The target is large ribosomal subunit protein eL22.

Target sequence: MGRGKKAAGTGKAMKIKFVIDCQQPVDDNILEAKGLERFLQSRIKVNGKLNNFGDKIEITRERGTKVCVTAELPFSKRYLKYLVKKYLKKQMLRDFLRVVANSKTSYELRYFQIPQEEEETA

Starting minibinder sequence: DEFTELFRKILEEEKEKLERKVKELAKEYKGKNINRFAVKAFRLLYSYMMEVIERKGIELNDRQKEILYRIILRFRRRLMRYYKKEFEQ

The two are predicted to dock like this:
């Protein structure tokens, strides 16, 4: 009888939806949002264990360009950034794309600016 | 570092062929996003260099792959300055 209790406003864990906007590299066919989604499904640890989502983590895609991680707190936005950077390294994109925070609950993948001072003068 | 010097030597030996491959890629990507071309050029160069190294019977560990990665990035960056001007027109 561990679940006979009504779902009240107390005791229900709060979830936050984190968004990773991949619009630019997806439009350019540099990266597939589906690939990032699958990587996160395989790499996010819950209680120190992989593949242990249960009801705490849900990963979805929106419009084919956004990867959304809806997570029960505690869940670190910075941990999510770390994993996204790890994926970019795996795809050999780490020097082409930055993971930029554009809100408290979202990231965007943006291209690095090509530095003009990197041109050598003789 | 001996792997840095080795990779630079191989790069110099293959330089003309690599430049031709990037030139052909540039034709394919003319009028397209320069960022896409930049990524595709890097992947082409890195893949080709890995093939050359493999043919020489050399296996690389993760550190040595990182050295190669950086050398190819620098080489590509030099080439991209030329193509950046063409794509901006």
């Amino acid at each position: 009888m561990g679940r006979g209790k009504k779902a009240a406003g107390t005791g229900k864990a709060m979830k936050i939806k984190f968004v990773i906007d991949c619009q630019q590299p997806v439009d350019d066919n540099i990266l597939e949002a589906k690939g990032l989604e699958r990587f996160l499904q395989s790499r996010i640890k819950v209680n120190g264990k992989l593949n242990n989502f249960g009801d705490k983590i849900e990963i979805t895609r929106e419009r084919g360009t956004k990867v959304c991680v809806t997570a029960e707190l505690p869940f670190s936005k910075r941990y999510l950034k770390y994993l996204v950077k790890k994926y970019l390294k795996k795809q050999m994109l780490r020097d082409f794309l930055r993971v930029v925070a554009n809100s408290k609950t979202s990231y965007e993948l943006r291209y690095f600016q090509i530095p003009q001072e990197e041109e050598e003068t003789a | 570092d001996e792997f840095t010097e080795l990779f630079r030597k191989i790069l110099e030996e293959e330089k003309e062929k690599l430049e031709r491959k990037v030139k052909e890629l540039a034709k394919e990507y003319k009028g397209k996003n320069i960022n896409r071309f930049a990524v595709k050029a890097f992947r082409l160069l890195y893949s080709y260099m890995m093939e050359v190294i493999e043919r020489k019977g050399i296996e690389l560990n993760d550190r040595q792959k990182e050295i190669l990665y950086r050398i190819i990035l620098r080489f590509r960056r030099r080439l991209m300055r030329y193509y950046k001007k063409e794509f901006e027109q």

All structures and binding outcomes here are computed predictions, not measurements.

## Candidate 1: N35G/F42V/R43Y

On the binder's second helix, N35 rests against target Y111, F42 meets target F96, and R43 grazes target I30, Q91 and L93. With these changes, binding is predicted to fall sharply below that of the starting design, which remains the reference. No reliable bound arrangement emerges. Shrinking F42 may leave F96 poorly covered, but any of the changes could be responsible.

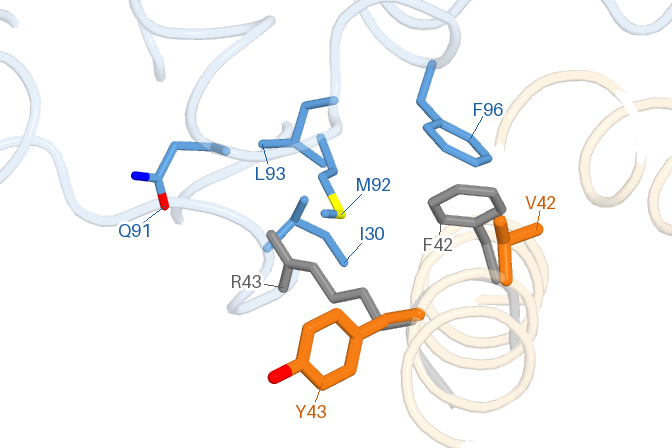
R43Y and F42V overlaid on the reference pose near target I30, M92, L93 and F96, with old side chains gray, new ones orange and target residues blue. Each close-up shows one of several predicted models, with close polar atoms joined by dashes; the text follows the consensus of the predictions, so the two can differ.

## Candidate 2: N35W

Binder N35, beside target Y111, becomes a bulky tryptophan. This variant is predicted to bind less avidly than the reference. W35 contacts target I114 instead of Y111, while binder R43 settles against target L93. The ring may be too large to sit where the asparagine does.

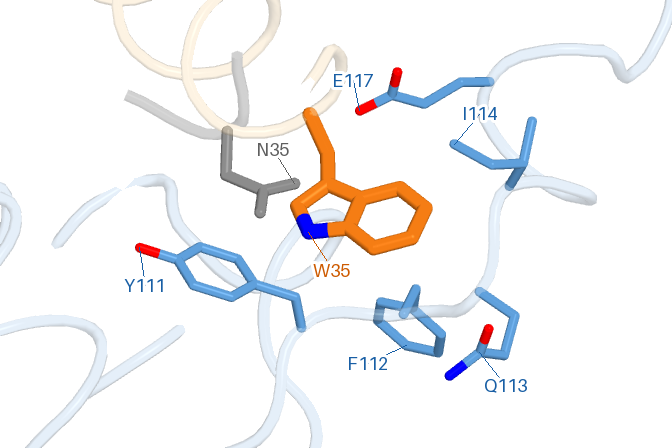
N35W near target Y111, F112 and I114.

## Candidate 3: N35M/R77N

Methionine replaces binder N35 at target Y111, and R77, a third-helix residue with no steady partner, becomes asparagine. The modelled association deteriorates badly, leaving no dependable pose. A long side chain at 35 may again fit poorly, though R77N could also contribute.

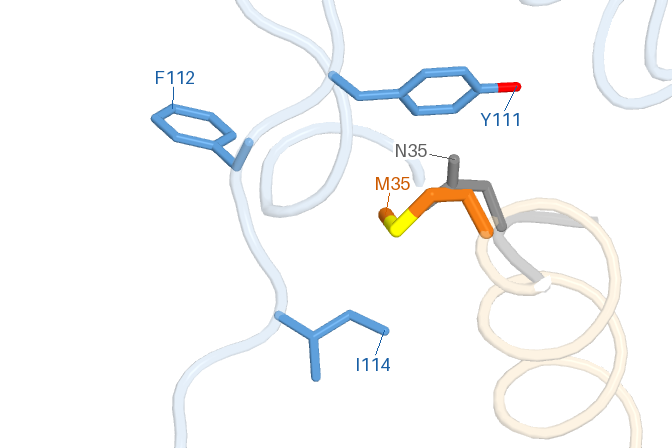
N35M near target Y111, F112 and I114.

## Candidate 4: F42Y/R77W/K84R

Binder F42 lies against target F96, R77 has no regular contact, and K84 only brushes target I114 and Q116. If all three change, binding is expected to drop steeply. The binder cannot be placed with confidence, so the contacts do not reveal which change hurts.

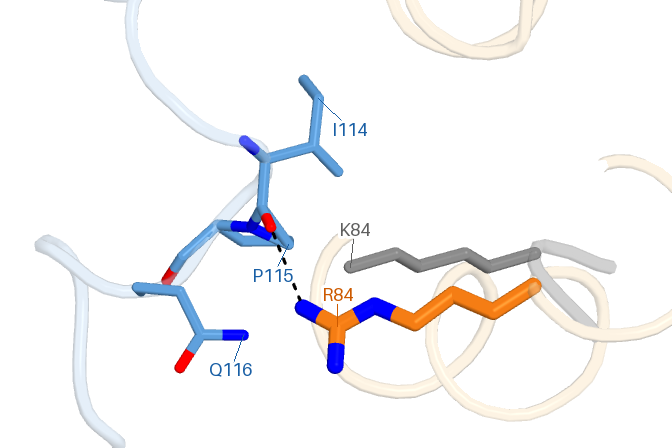
K84R beside target I114, P115 and Q116.

## Candidate 5: N33P/E66G

Binder N33 sits in a loop without a steady target contact, while E66 in the third helix forms a salt bridge with target R94. The variant is expected to bind far less avidly than the reference, and its placement is uncertain. Glycine removes the charge and tends to loosen helices, while proline restricts the loop, so either could be at fault.

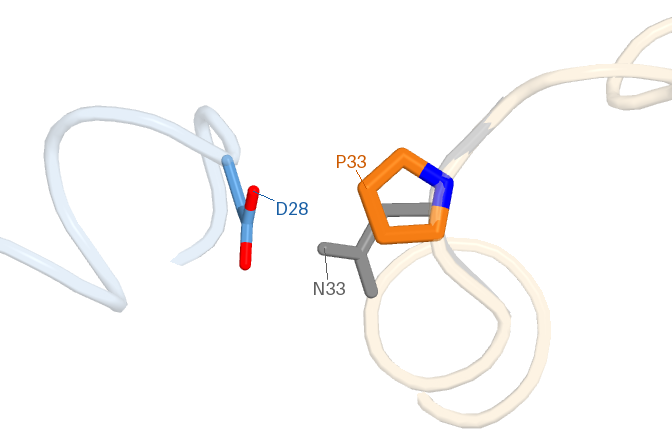
N33P overlaid on the reference pose near target D28.

## Candidate 6: R43W

Binder R43, which skims target I30, Q91 and L93, becomes tryptophan. The predicted association deteriorates greatly, with no convincing complex. An aromatic ring would seem to suit the nonpolar I30 and L93, and the contacts do not explain the loss.

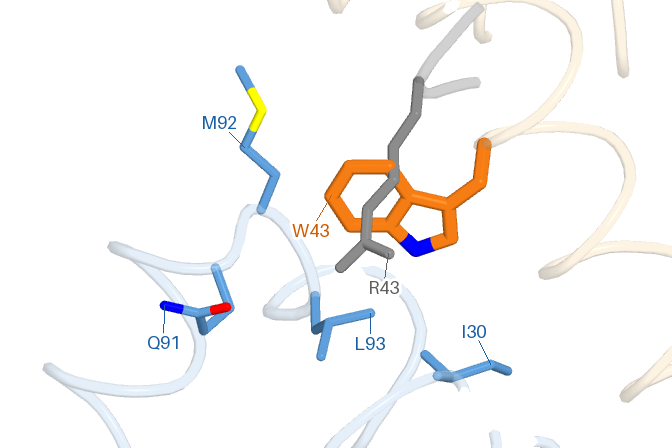
R43W among target I30, Q91, M92 and L93.

## Candidate 7: E66Y

Tyrosine replaces binder E66, the salt-bridge partner of target R94. With this change alone, computed binding goes far down and no clear pose remains. The starting design probably depends on that charge pair, which would also fit the result with E66G in candidate 5.

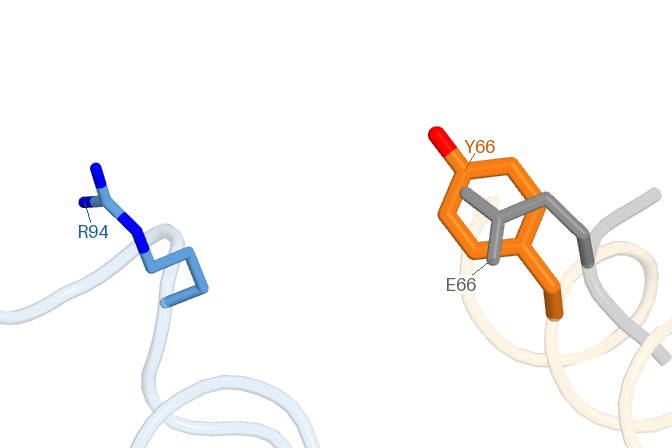
E66Y beside target R94.

## Candidate 8: F42Y

This adds a hydroxyl to binder F42, the ring lying against target F96. The variant is predicted to bind much less avidly than the reference and has no trustworthy pose. The site may lack room or a hydrogen-bond partner for the hydroxyl. This change could be enough to account for candidate 4.

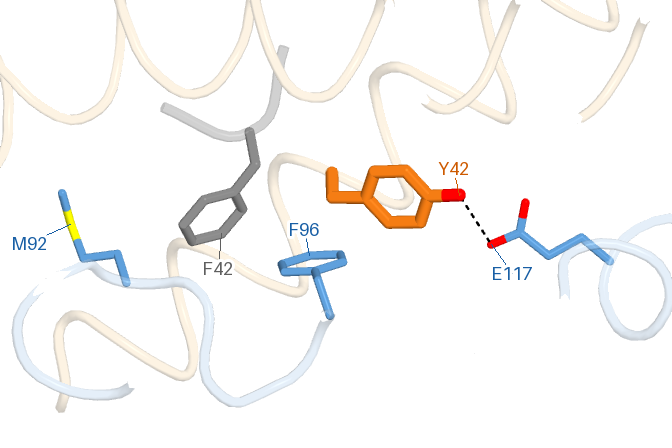
F42Y near target M92, F96 and E117.

## Candidate 9: F42L/Y69K/R77L

Binder F42 touches target F96, and R77 has no steady partner. Binder Y69 lies along target M92, R94 and D95, hydrogen bonding to D95. With all three replaced, the modelled association deteriorates severely and the binding mode is unresolved. Losing both rings plausibly removes too much packing surface, but the effects cannot be separated.

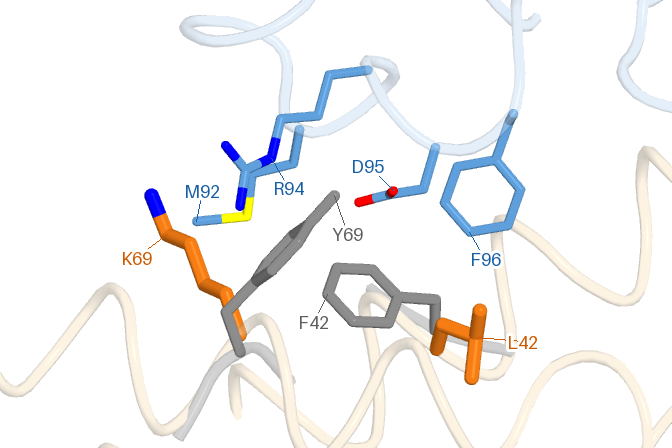
Y69K and F42L overlaid on the reference pose near target M92, R94, D95 and F96.

## Candidate 10: N35V/R76Y/R77K

Binder N35 contacts target Y111, R76 leans on target F96, and R77 is unengaged. With these changes, binding is predicted to stay about flat, so the starting design is still the reference. V35 keeps the Y111 contact, Y76 touches target F96 and P115, and K77 also reaches P115. Binder L73 loses F96, however, so gains and losses may cancel.

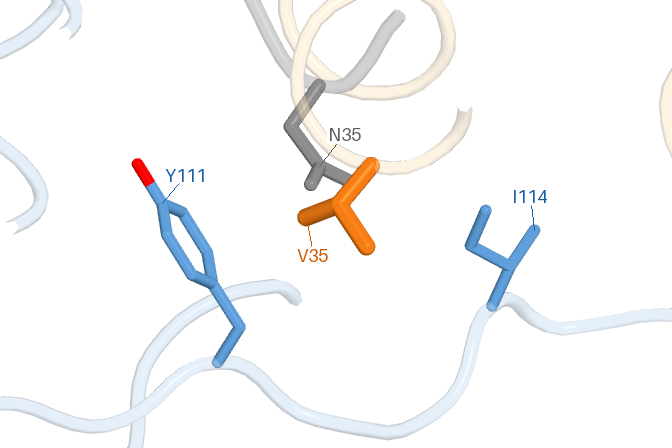
N35V near target Y111 and I114.

## Candidate 11: R36A/R43W/Y69E

Binder R36 rests on target D28, R43 lightly touches target I30, Q91 and L93, and Y69 spans target M92, R94 and D95. This variant is predicted to bind more avidly, and it becomes the reference.

A36 still touches D28, W43 lies against I30 and L93, and E69 keeps M92 while forming a salt bridge with target K89. Better nonpolar coverage and the new charge pair may both help. Since R43W alone is strongly unfavorable, tryptophan apparently needs one or both accompanying changes.

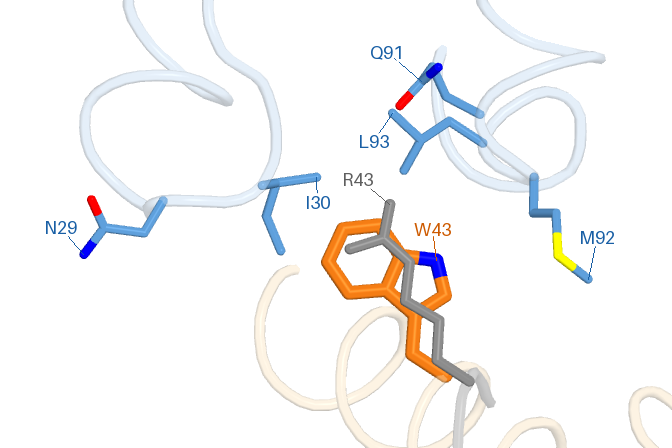
R43W surrounded by target N29, I30, Q91, M92 and L93.

## Candidate 12: A36K/E69D/L73W

In the new reference, binder A36 touches target D28, E69 engages target K89 and M92, and L73 sits against target D95 and F96. With these replacements, the computed association weakens drastically and yields no credible pose. Lysine or tryptophan might crowd the interface, and the shorter aspartate might not reach K89.

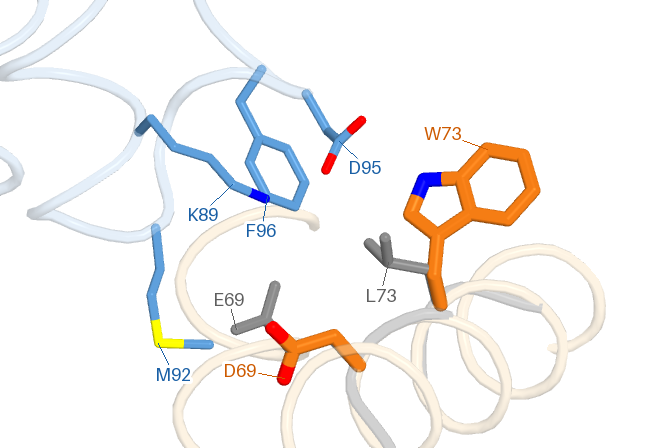
L73W and E69D overlaid on the reference pose near target K89, M92, D95 and F96.

## Candidate 13: A36R

Binder A36, next to target D28, reverts to arginine. Binding is predicted to go far down, with no well-defined complex. Alanine therefore matters in this background, even though arginine could in principle pair with D28. The starting design accommodates R36, so its bulk may become a problem only with W43 and E69 present.

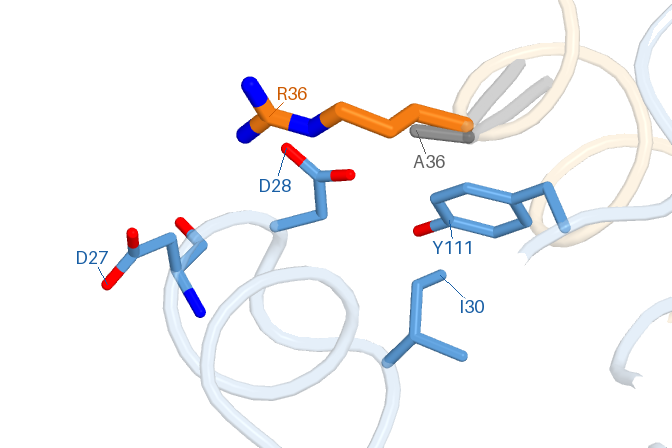
A36R overlaid on the reference pose near target D27, D28, I30 and Y111.

## Candidate 14: A41S/I71V

Neither A41 in the binder's second helix nor I71 in its third has a steady target contact. The variant is expected to bind more avidly than the reference, and both changes carry forward. S41 and V71 also stay out of the interface, but binder I34 now meets target I114 and binder A38 meets target F96. A small adjustment in helix packing could explain this, though neither change is tested alone.

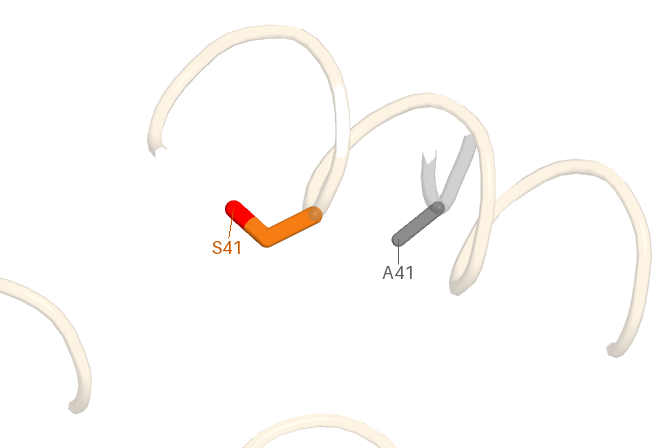
A41S, with no target residue close enough to be drawn.

## Candidate 15: A38Y/V39M/R81N

Binder A38 touches target F96, V39 nestles among target I30, L93 and F96, and R81 just reaches target E119. With these changes, the predicted association deteriorates sharply and the binder has no settled placement. Positions 38 and 39 probably have little spare room, although an effect of R81N cannot be excluded.

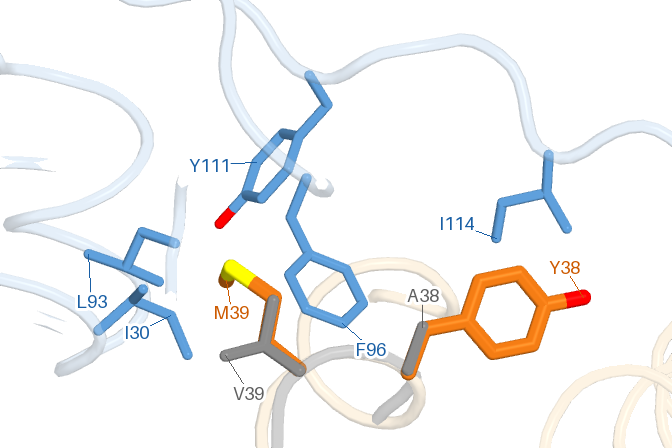
V39M and A38Y overlaid on the reference pose near target I30, L93, F96, Y111 and I114.

## Candidate 16: F42E/W43E

Binder F42 covers target M92 and F96, and W43 covers target I30 and L93. If both become glutamate, binding is expected to plunge. No reliable complex is modelled, plausibly because the changes strip away aromatic surface and put charges against a hydrophobic patch, where shedding their water is costly.

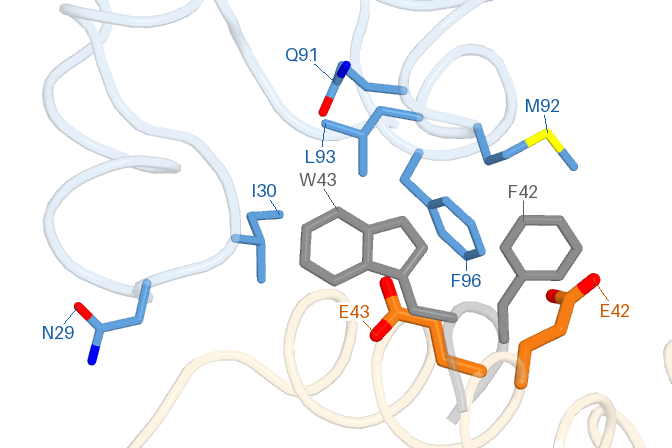
W43E and F42E near target I30, M92, L93 and F96.

## Candidate 17: N33S

In the current reference, binder loop residue N33 both presses against target D28 and hydrogen bonds to it. The serine variant is predicted to bind more avidly and takes over as the reference. S33 retains the hydrogen bond without the close packing. Elsewhere, binder R70 gains a salt bridge with target D95, while binder L73 loses target F96. The smaller side chain may let the binder settle more favorably.

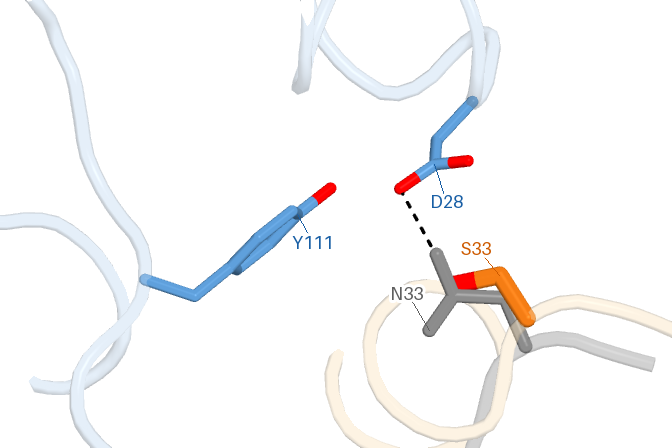
N33S near target D28 and Y111.

## Candidate 18: K40M/W43R/E69K

Binder K40 touches target I30, W43 covers target I30 and L93, and E69 contacts target M92 while sitting near the like-charged target D95. With these changes the modelled association deteriorates, and the reference stands.

M40 keeps I30, and R43 touches I30 and hydrogen bonds to its backbone but gives up L93. K69 forms a salt bridge with D95 as binder R70 loses its own. The likely reading is that one charge pair merely replaces another while hydrophobic coverage shrinks.

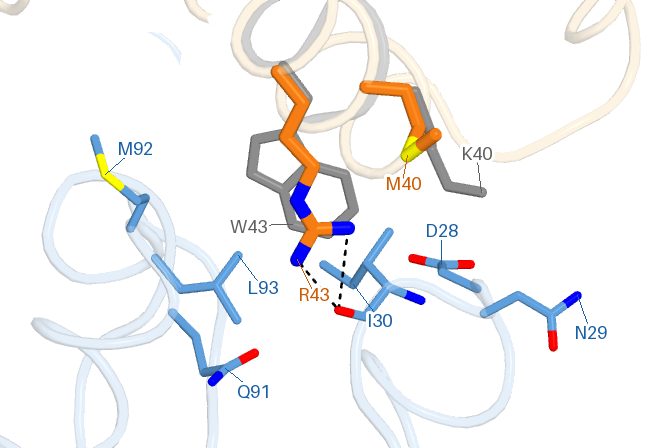
W43R and K40M near target D28, I30, M92 and L93.

## Candidate 19: K21A/R76N/R77N

Binder K21, in the first helix, has no steady target contact, R76 rests on target F96, and R77 grazes target E119. With these changes, binding is predicted to go up, and all three are kept.

A21 remains unengaged and N76 only brushes F96, but N77 meets target P115. Binder L73 regains F96, M80 contacts target I114, and R81 hydrogen bonds to the P115 backbone. Shortening the arginines may let this target loop lie closer to the third helix, though no single change can take the credit.

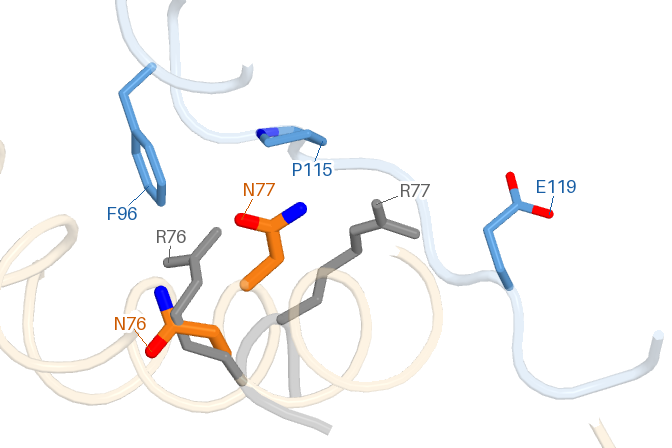
R77N and R76N near target F96, P115 and E119.

## The resulting design

Candidate 19 is the best design overall and is predicted to bind far better than the start. It carries K21A/N33S/R36A/A41S/R43W/Y69E/I71V/R76N/R77N.

Final sequence: DEFTELFRKILEEEKEKLERAVKELAKEYKGKSINAFAVKSFWLLYSYMMEVIERKGIELNDRQKEILERVILRFNNRLMRYYKKEFEQ

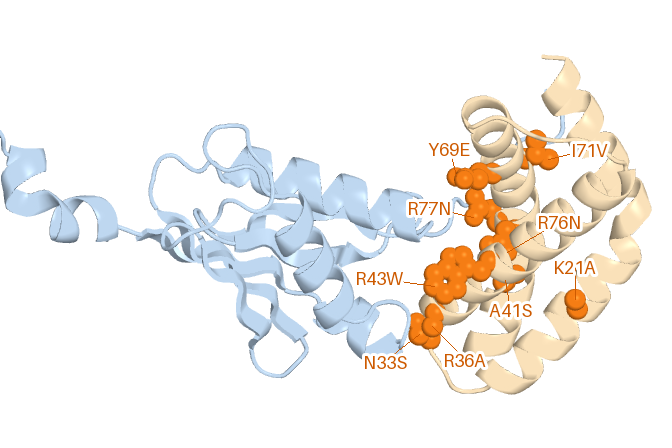
The whole final complex, with the target pale blue, the binder pale orange and side chains that differ from the start as orange spheres.

## What eL22 wants from a binder

The predictions favor a closely fitted nonpolar face over target I30, M92, L93 and F96. The binder's second helix supplies it through small A38 and V39 and aromatic F42, W43 and Y46. Phenylalanine is preferred at 42, where even tyrosine fares badly. Tryptophan at 43 is favored in combination with a small alanine at 36 and glutamate at 69, which can pair with target K89. At binder position 35, a compact side chain such as asparagine or valine preserves contact with target Y111.

Along the third helix, the favored arrangement puts binder L73 against target D95 and F96, with short asparagines at 76 and 77. Binder N77, M80 and R81, together with I34, hold the target loop from I114 to Q116. Subtle changes at the edge of the interface or away from it, namely N33S and the A41S/I71V pair, also improve predicted binding.

The predictions argue against bulk at binder position 35, arginine at 36 alongside W43 and E69, enlarging 38 and 39 together, and charges in place of the rings at 42 and 43. Replacing binder E66 is also costly in the starting design, although its bridge to target R94 is not among the final contacts. Above all, judge each side chain alongside its neighbors, because the same change can be disfavored alone and belong to a favored combination.